# Side-chain recognition between a minibinder and a calcineurin-like phosphoesterase

Target sequence: MKLALYSDLHLEFLFPGWEPPALDVDVIILAGDIDKHVRGIEWAAATFPDKPVIYVVGNHEFYDADIGIISDMRKTAARLGIHFLENDAIKIEGVRFLGTTLWSDFALYGNSGDAMRVAQRYINDYSEIRKQGGLIEPEDTAALYHTAAAWLDDELSKPFHGKTVVVTHFAPHRGCVAAEFVGGALTPYFTADMAPLMAKHKIALWAFGHTHGNVDFESEHGCRIISNQRGYPNEFSKSGNGFRENLVIDV

Starting minibinder, 64 residues: MTEEERRAEEALEKVYRILAFYHDVLSREILRRLYDRADRIAGDAEALEEMARKLAGGGFDELL

Predicted structure:
């Protein structure tokens, strides 16, 4: 099976937008931060009308909105034929796809209390996303993580004769952390340690976004971990982040 | 270009790469202040290298 992977397109900030190349792939994976609210889903349906599209939301889909708009996103995706996955699975041509935003538990370096305090101070999620009329808090997104992690473990435990692909927005492994951010105060916000899950279950591929820089490596448990994050044009940076418009992944 | 000028340009590029990483999650006002600081010290390689280390470590308070 051939996959295309895109994330962190941030179409809410790009003018005149972006159009992907035509690729000979079986499935399109969108791993979050495509656009605000339902707009990324509408863009996906217009852009890939003849391919199955898997859509996992990131944190930016919720900006200027209540976390509860997830229900409107599901309805829009169903109407437009987009495979919207939030603690959901789908089988396409003998491959099982599991999708969730994931979030994080802030526990990568052990002290989740300190990591939550730093995140609440600096991370826009906690000033831009609402929950039931108030602002969402680090404890709320950690609870979303625990629900997602438990769901992943339960779903992966079901018998399946084929390859499994997991799609998250948040990073699933210490190897996703660029060297300069190792030990950083915000690093536990971006990254959850899902290595125990990868040890327990057979996962062929884990696609993600949200981090700086793109990676493609094999975990110690045989899981391929890959991102294809576009990010922002940086007019003062000449090196870019390794985004590949024509990336094709074989599973 | 002198060795000192090259060092400062490399350090500035590193600061911008780290700020690009945070662009997704820091407020526009915090980012503006950090970019303004980088611009004010753009020719000072040692100051830029120190800024890059503080940013990557999440130590924004001293930079704001």

The target was a calcineurin-like phosphoesterase domain-containing protein from Pseudomonadota. Its site comprised a polar pocket (Asp8, His10, Asp33, His60), a hydrophobic patch (Phe181, Leu186, Phe190) and the segments Arg121–Asn124 and Tyr232–Ser239. Structures and outcomes alike were computed, not measured: each variant was judged by how a structure predictor scored its interface. The starting design served as the first lead.

## 1. Y22V+H23L

Predicted affinity fell sharply with Y22V+H23L. In binder helix 1, Tyr22 had rested against target Phe181 and Leu186, and His23 against target Tyr232. The variant could not be placed reliably, perhaps because aliphatic side chains covered these surfaces less well than the rings had.

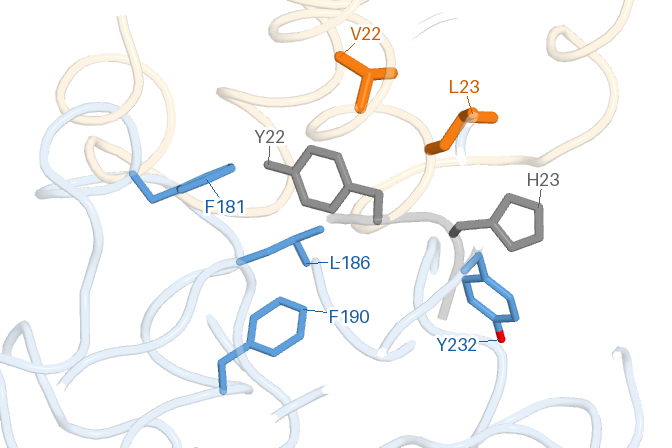
Y22V+H23L overlaid on the earlier pose near target Phe181, Leu186 and Tyr232, with old side chains gray, new ones orange and target residues blue. These views use one predicted model apiece and draw its polar contacts as dashes; the text goes by what most predictions agree on, which may be fewer bonds.

## 2. F21I+I30L

F21I+I30L left predicted binding essentially unchanged and was not adopted. In binder helix 1, Phe21 had touched target Phe181, Phe190, Thr211 and His212, whereas Ile21 reached only Phe181. Leu30 in helix 2 preserved the contact with target Tyr122, and binder Glu13 gained a hydrogen bond to the target's Ser239 backbone. The broad packing of Phe21 appeared dispensable in this setting.

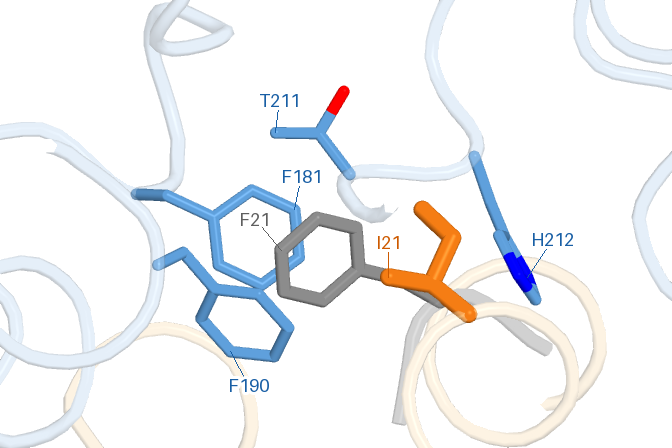
F21I beside target Phe181, Phe190, Thr211 and His212.

## 3. D24T+L26W

The D24T+L26W variant was predicted to bind more weakly. Asp24, in the binder loop after helix 1, had hydrogen-bonded to target His10 and Tyr232 despite the nearby negative charges of target Asp8 and Asp33. Binder Leu26 had lain against target Tyr122. No dependable pose emerged; either losing the carboxylate or adding a bulky indole could have been responsible.

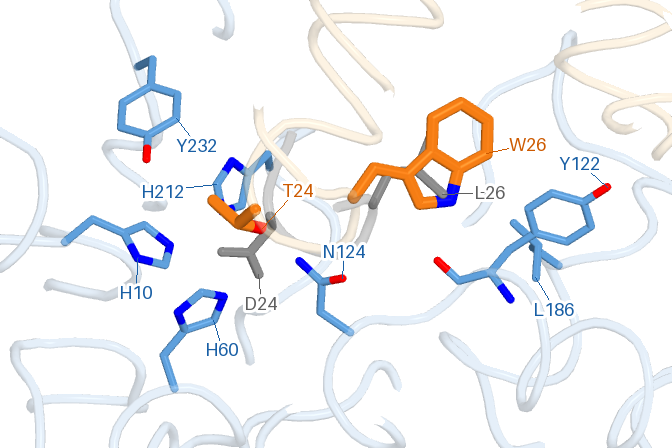
D24T+L26W with target His10, His60, Tyr122, Asn124 and Tyr232.

## 4. L26F+D61E

L26F+D61E was inferior by the score. Binder Phe26 reached target Leu186 as well as Tyr122, but lost its backbone hydrogen bond to Asn124. Glu61, in the binder's terminal loop, retained the bonds to target Arg121 and Tyr122. Contacts with target Ala185, Phe236 and Lys238 were lost elsewhere, suggesting that the larger side chains had shifted the binder.

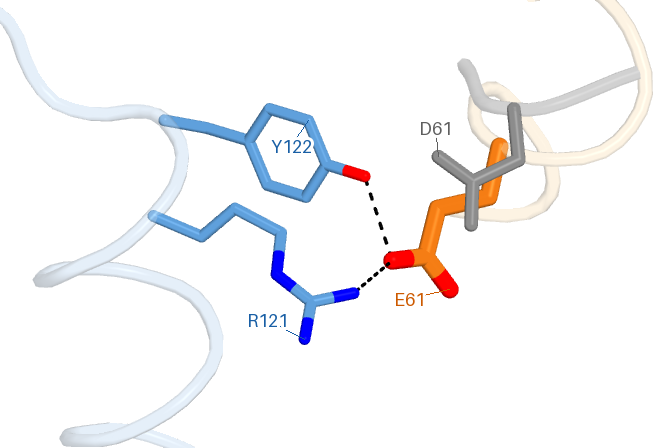
D61E beside target Arg121 and Tyr122.

## 5. E13H+A56D

E13H+A56D was predicted to be very harmful. Glu13 in binder helix 1 had hydrogen-bonded to target Ser237 and the Lys238 backbone, while Ala56 in helix 3 had sat against target Glu180 and Phe181. The new arrangement was uncertain. Asp56 may have been repelled by Glu180, and histidine may have failed to reproduce glutamate's bonds.

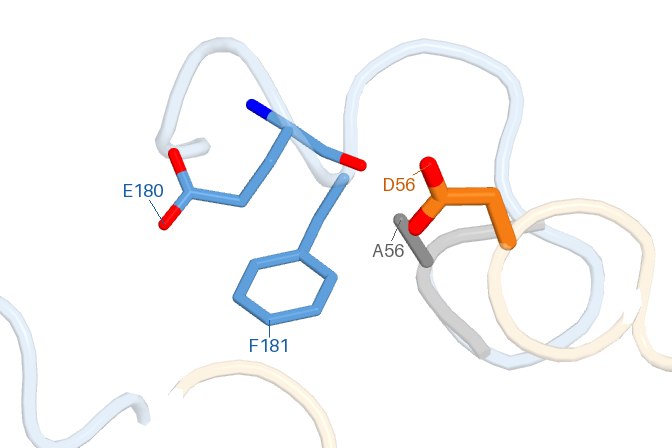
A56D beside target Glu180 and Phe181.

## 6. E13W+Y22F+F60M

Predicted binding was greatly reduced by E13W+Y22F+F60M, and no trustworthy complex resulted. The binder gave up the hydrogen-bonding carboxylate of Glu13, the hydroxyl of Tyr22 and the ring of Phe60, which had lain in the terminal loop against target Tyr122 and Leu186. These losses could not be weighed separately.

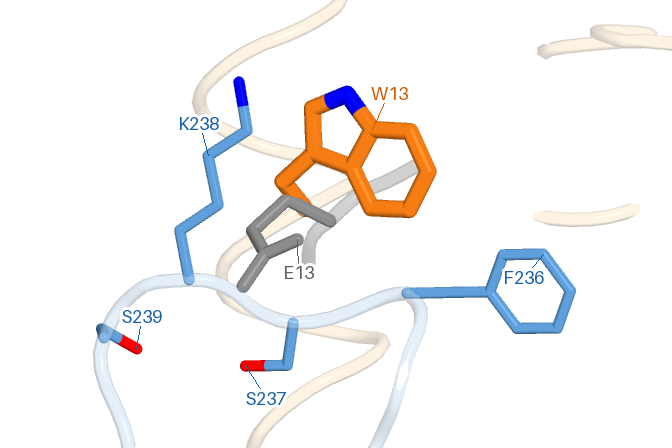
E13W overlaid on the earlier pose near target Phe236, Ser237, Lys238 and Ser239.

## 7. H23Y+S27L

With H23Y+S27L, predicted affinity fell steeply. Binder His23 had contacted target Tyr232, and the backbone of binder Ser27 had bonded to target Asn124. The variant's position was unresolved, but a larger ring at 23 or a bulky leucine in the loop might have disturbed the fit.

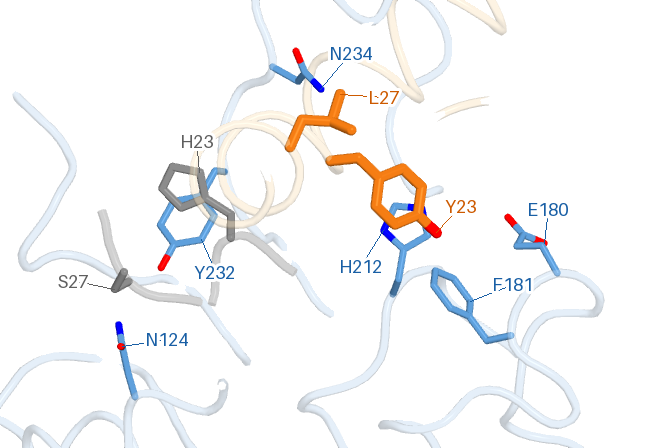
H23Y+S27L overlaid on the earlier pose near target Asn124, His212 and Tyr232.

## 8. L26Q+A56I+F60N

L26Q+A56I+F60N was far inferior by the score. Binder Leu26 and Phe60, both neighbours of target Tyr122, became polar amides, while Ala56 grew into a branched residue where it had met target Glu180 and Phe181. Lost hydrophobic cover and crowding were both plausible, although there was no reliable pose to inspect.

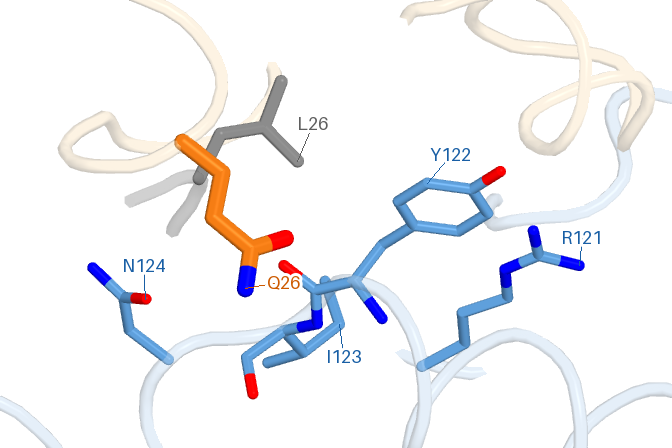
L26Q overlaid on the earlier pose near target Arg121, Tyr122, Ile123 and Asn124.

## 9. I30L+Y35K

Predicted affinity rose with I30L+Y35K, and this variant became the current lead. In binder helix 2, Tyr35 had made no lasting target contact, whereas Lys35 lay against target Phe236, presumably through its methylene chain. Leu30 only grazed target Tyr122. Binder Leu19 also met Phe236 and Glu13 bonded to target Ser239, although the salt bridge from binder Glu9 to target Lys238 disappeared. Better coverage of Phe236 was a likely explanation, but neither replacement was tested alone.

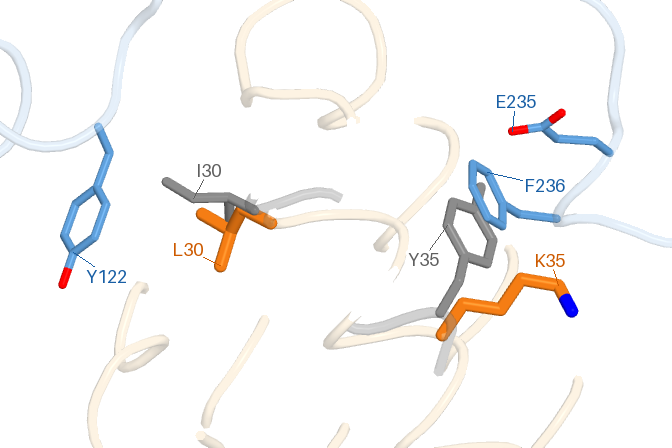
I30L+Y35K with target Tyr122, Glu235 and Phe236.

## 10. L30Q+A56L+F60I

The L30Q+A56L+F60I variant was predicted to bind far more weakly and had no well-defined placement. Binder Leu30 had offered target Tyr122 little, but Ala56 and Phe60 had both packed against the target. As in variant 8, enlarging the alanine while removing the ring may have spoiled a close fit.

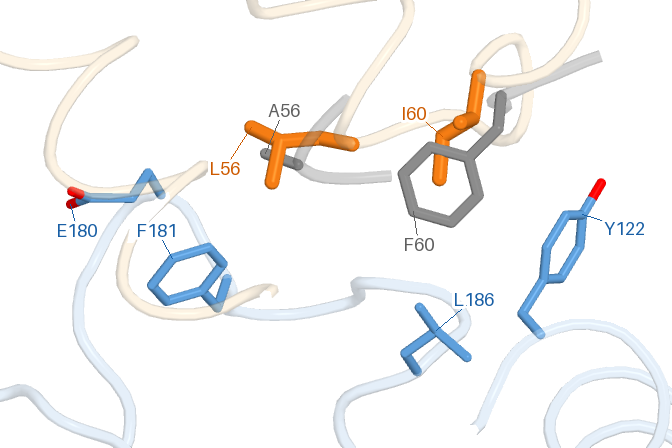
A56L+F60I with target Tyr122, Glu180, Phe181 and Leu186.

## 11. L19V+D61T

L19V+D61T greatly reduced predicted binding. Leu19 in binder helix 1 had covered target Phe236, and binder Asp61 had formed a salt bridge with target Arg121 and a hydrogen bond with Tyr122. The pose became uncertain, possibly because valine had less reach and threonine lacked the complementary charge.

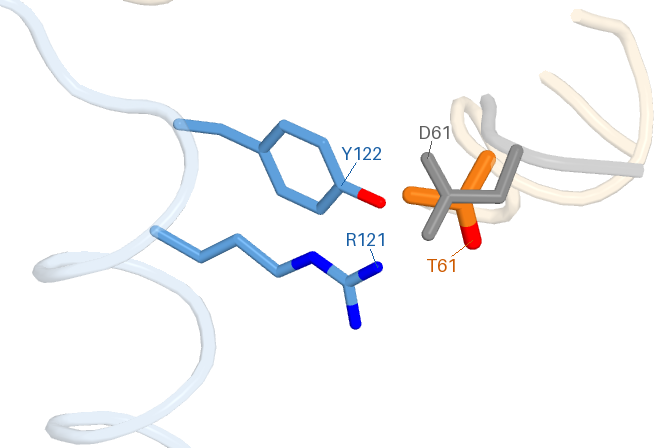
D61T overlaid on the earlier pose near target Arg121 and Tyr122.

## 12. A20R+F21H+D61E

A20R+F21H+D61E was predicted to be helpful, and all three replacements were carried forward. In binder helix 1, Ala20 had scarcely reached target His212 and Phe236, whereas the long Arg20 hydrogen-bonded to the target's Ser239 backbone. His21 lost the contact with target Phe190 but kept Phe181 and Thr211, adding a hydrogen bond to the Thr211 backbone. Glu61 retained the salt bridge to target Arg121, though not the bond to Tyr122. The new bonds to the target backbone may have outweighed these losses.

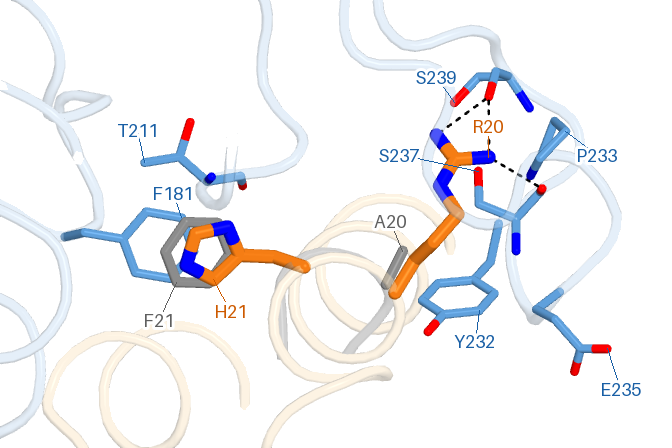
A20R+F21H with target Phe181, Thr211, Tyr232 and Ser239.

## 13. H23V+M51F

Predicted binding improved with H23V+M51F, which became the current lead. Binder Val23 touched target Tyr232, Glu235 and Phe236, as histidine had, while position 51 in helix 3 had no persistent target contact before or after. Binder Arg20 gained packing against target Glu235 and Ser237, and the binder's Val25 backbone gained a bond to target Asn124, although binder Glu13 and Tyr22 lost some contacts. The compact valine may have let its neighbours settle, or Phe51 may have acted through the binder's fold.

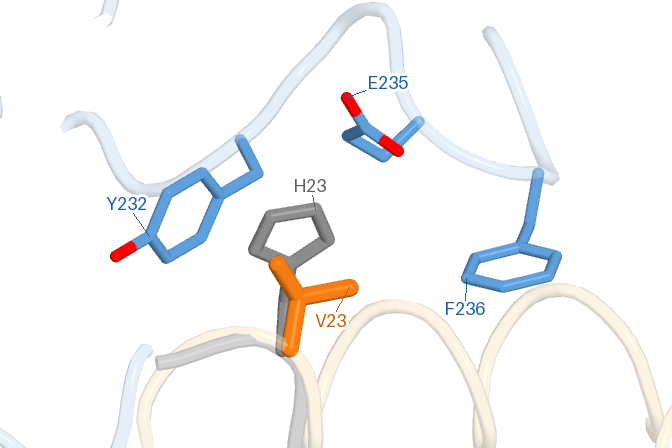
H23V beside target Tyr232, Glu235 and Phe236.

## 14. Y16D+E61K

A large fall in predicted affinity followed Y16D+E61K. Tyr16 in binder helix 1 had leaned on target Phe236 and Ser237, and Glu61 had paired with target Arg121. The variant lacked a credible pose. Placing an acid beside a phenyl ring and a positive charge beside arginine could each have been costly.

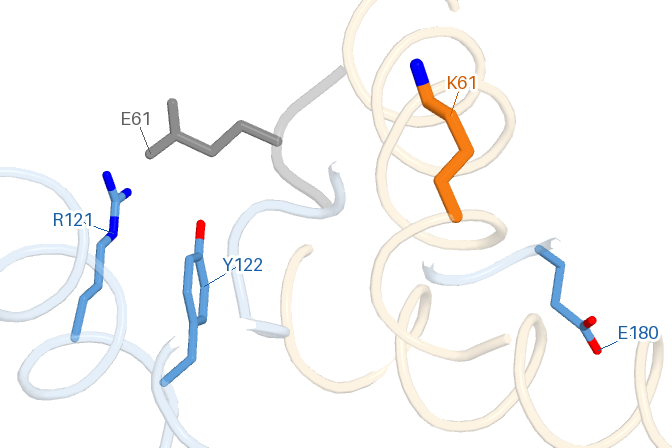
E61K overlaid on the earlier pose near target Arg121, Tyr122 and Glu180.

## 15. E13R+V23H

E13R+V23H was predicted to be harmful. Binder Glu13 had hydrogen-bonded to target Ser237 and Ser239, whereas Arg13 found no stable partner. The restored His23 touched target Tyr232 and Phe236 but not Glu235, and binder Val25 lost its added bond to target Asn124. Removing the acceptor at 13 probably mattered, though its effect was inseparable from the reversion at 23.

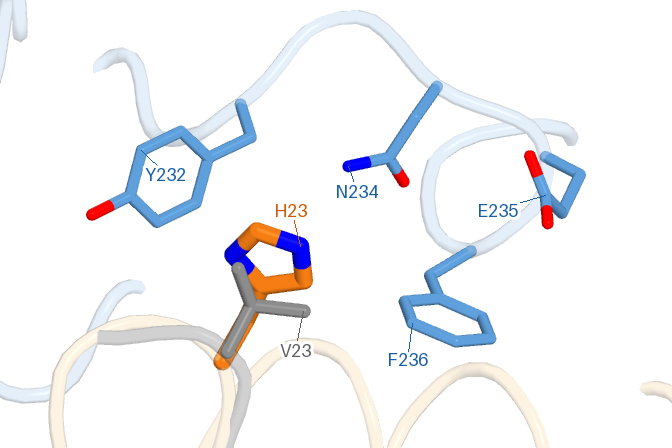
V23H beside target Tyr232, Asn234, Glu235 and Phe236.

## The final design and the preferences of the site

Variant 13 was the best design, far superior to the start by the score and with a confidently predicted interface. It carried A20R+F21H+H23V+I30L+Y35K+M51F+D61E.

Final sequence: MTEEERRAEEALEKVYRILRHYVDVLSRELLRRLKDRADRIAGDAEALEEFARKLAGGGFEELL

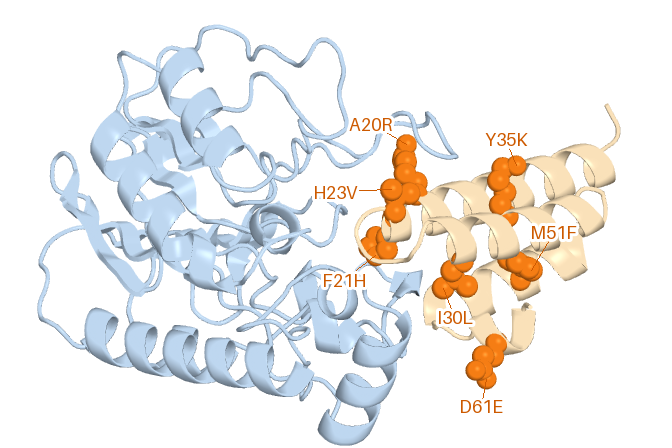
The final complex, with the target pale blue, the binder pale orange and side chains that differ from the start as orange spheres.

The predictions favored a binder loop that placed Asp24 among target His10, His60, His210 and Tyr232, with the backbone of binder residues 25–27 bonded to target Asn124. Hydrophobic packing surrounded it: binder Leu26, Leu30 and Phe60 on target Tyr122; binder Ile18, Tyr22 and a small Ala56 on target Phe181; and binder Tyr16, Leu19, Val23, Leu31 and Lys35 on target Phe236.

The favored polar groups on the binder were an acid at 61 for target Arg121, glutamate at 13 for target Ser237 and Ser239, and side chains at 20 and 21 able to hydrogen-bond to the target backbone. The predictions disfavored variants that enlarged Ala56, removed the rings at 16, 22 or 60, replaced Leu26, or gave up the acids at 13, 24 or 61. Because every variant combined replacements, each of these preferences remained an inference.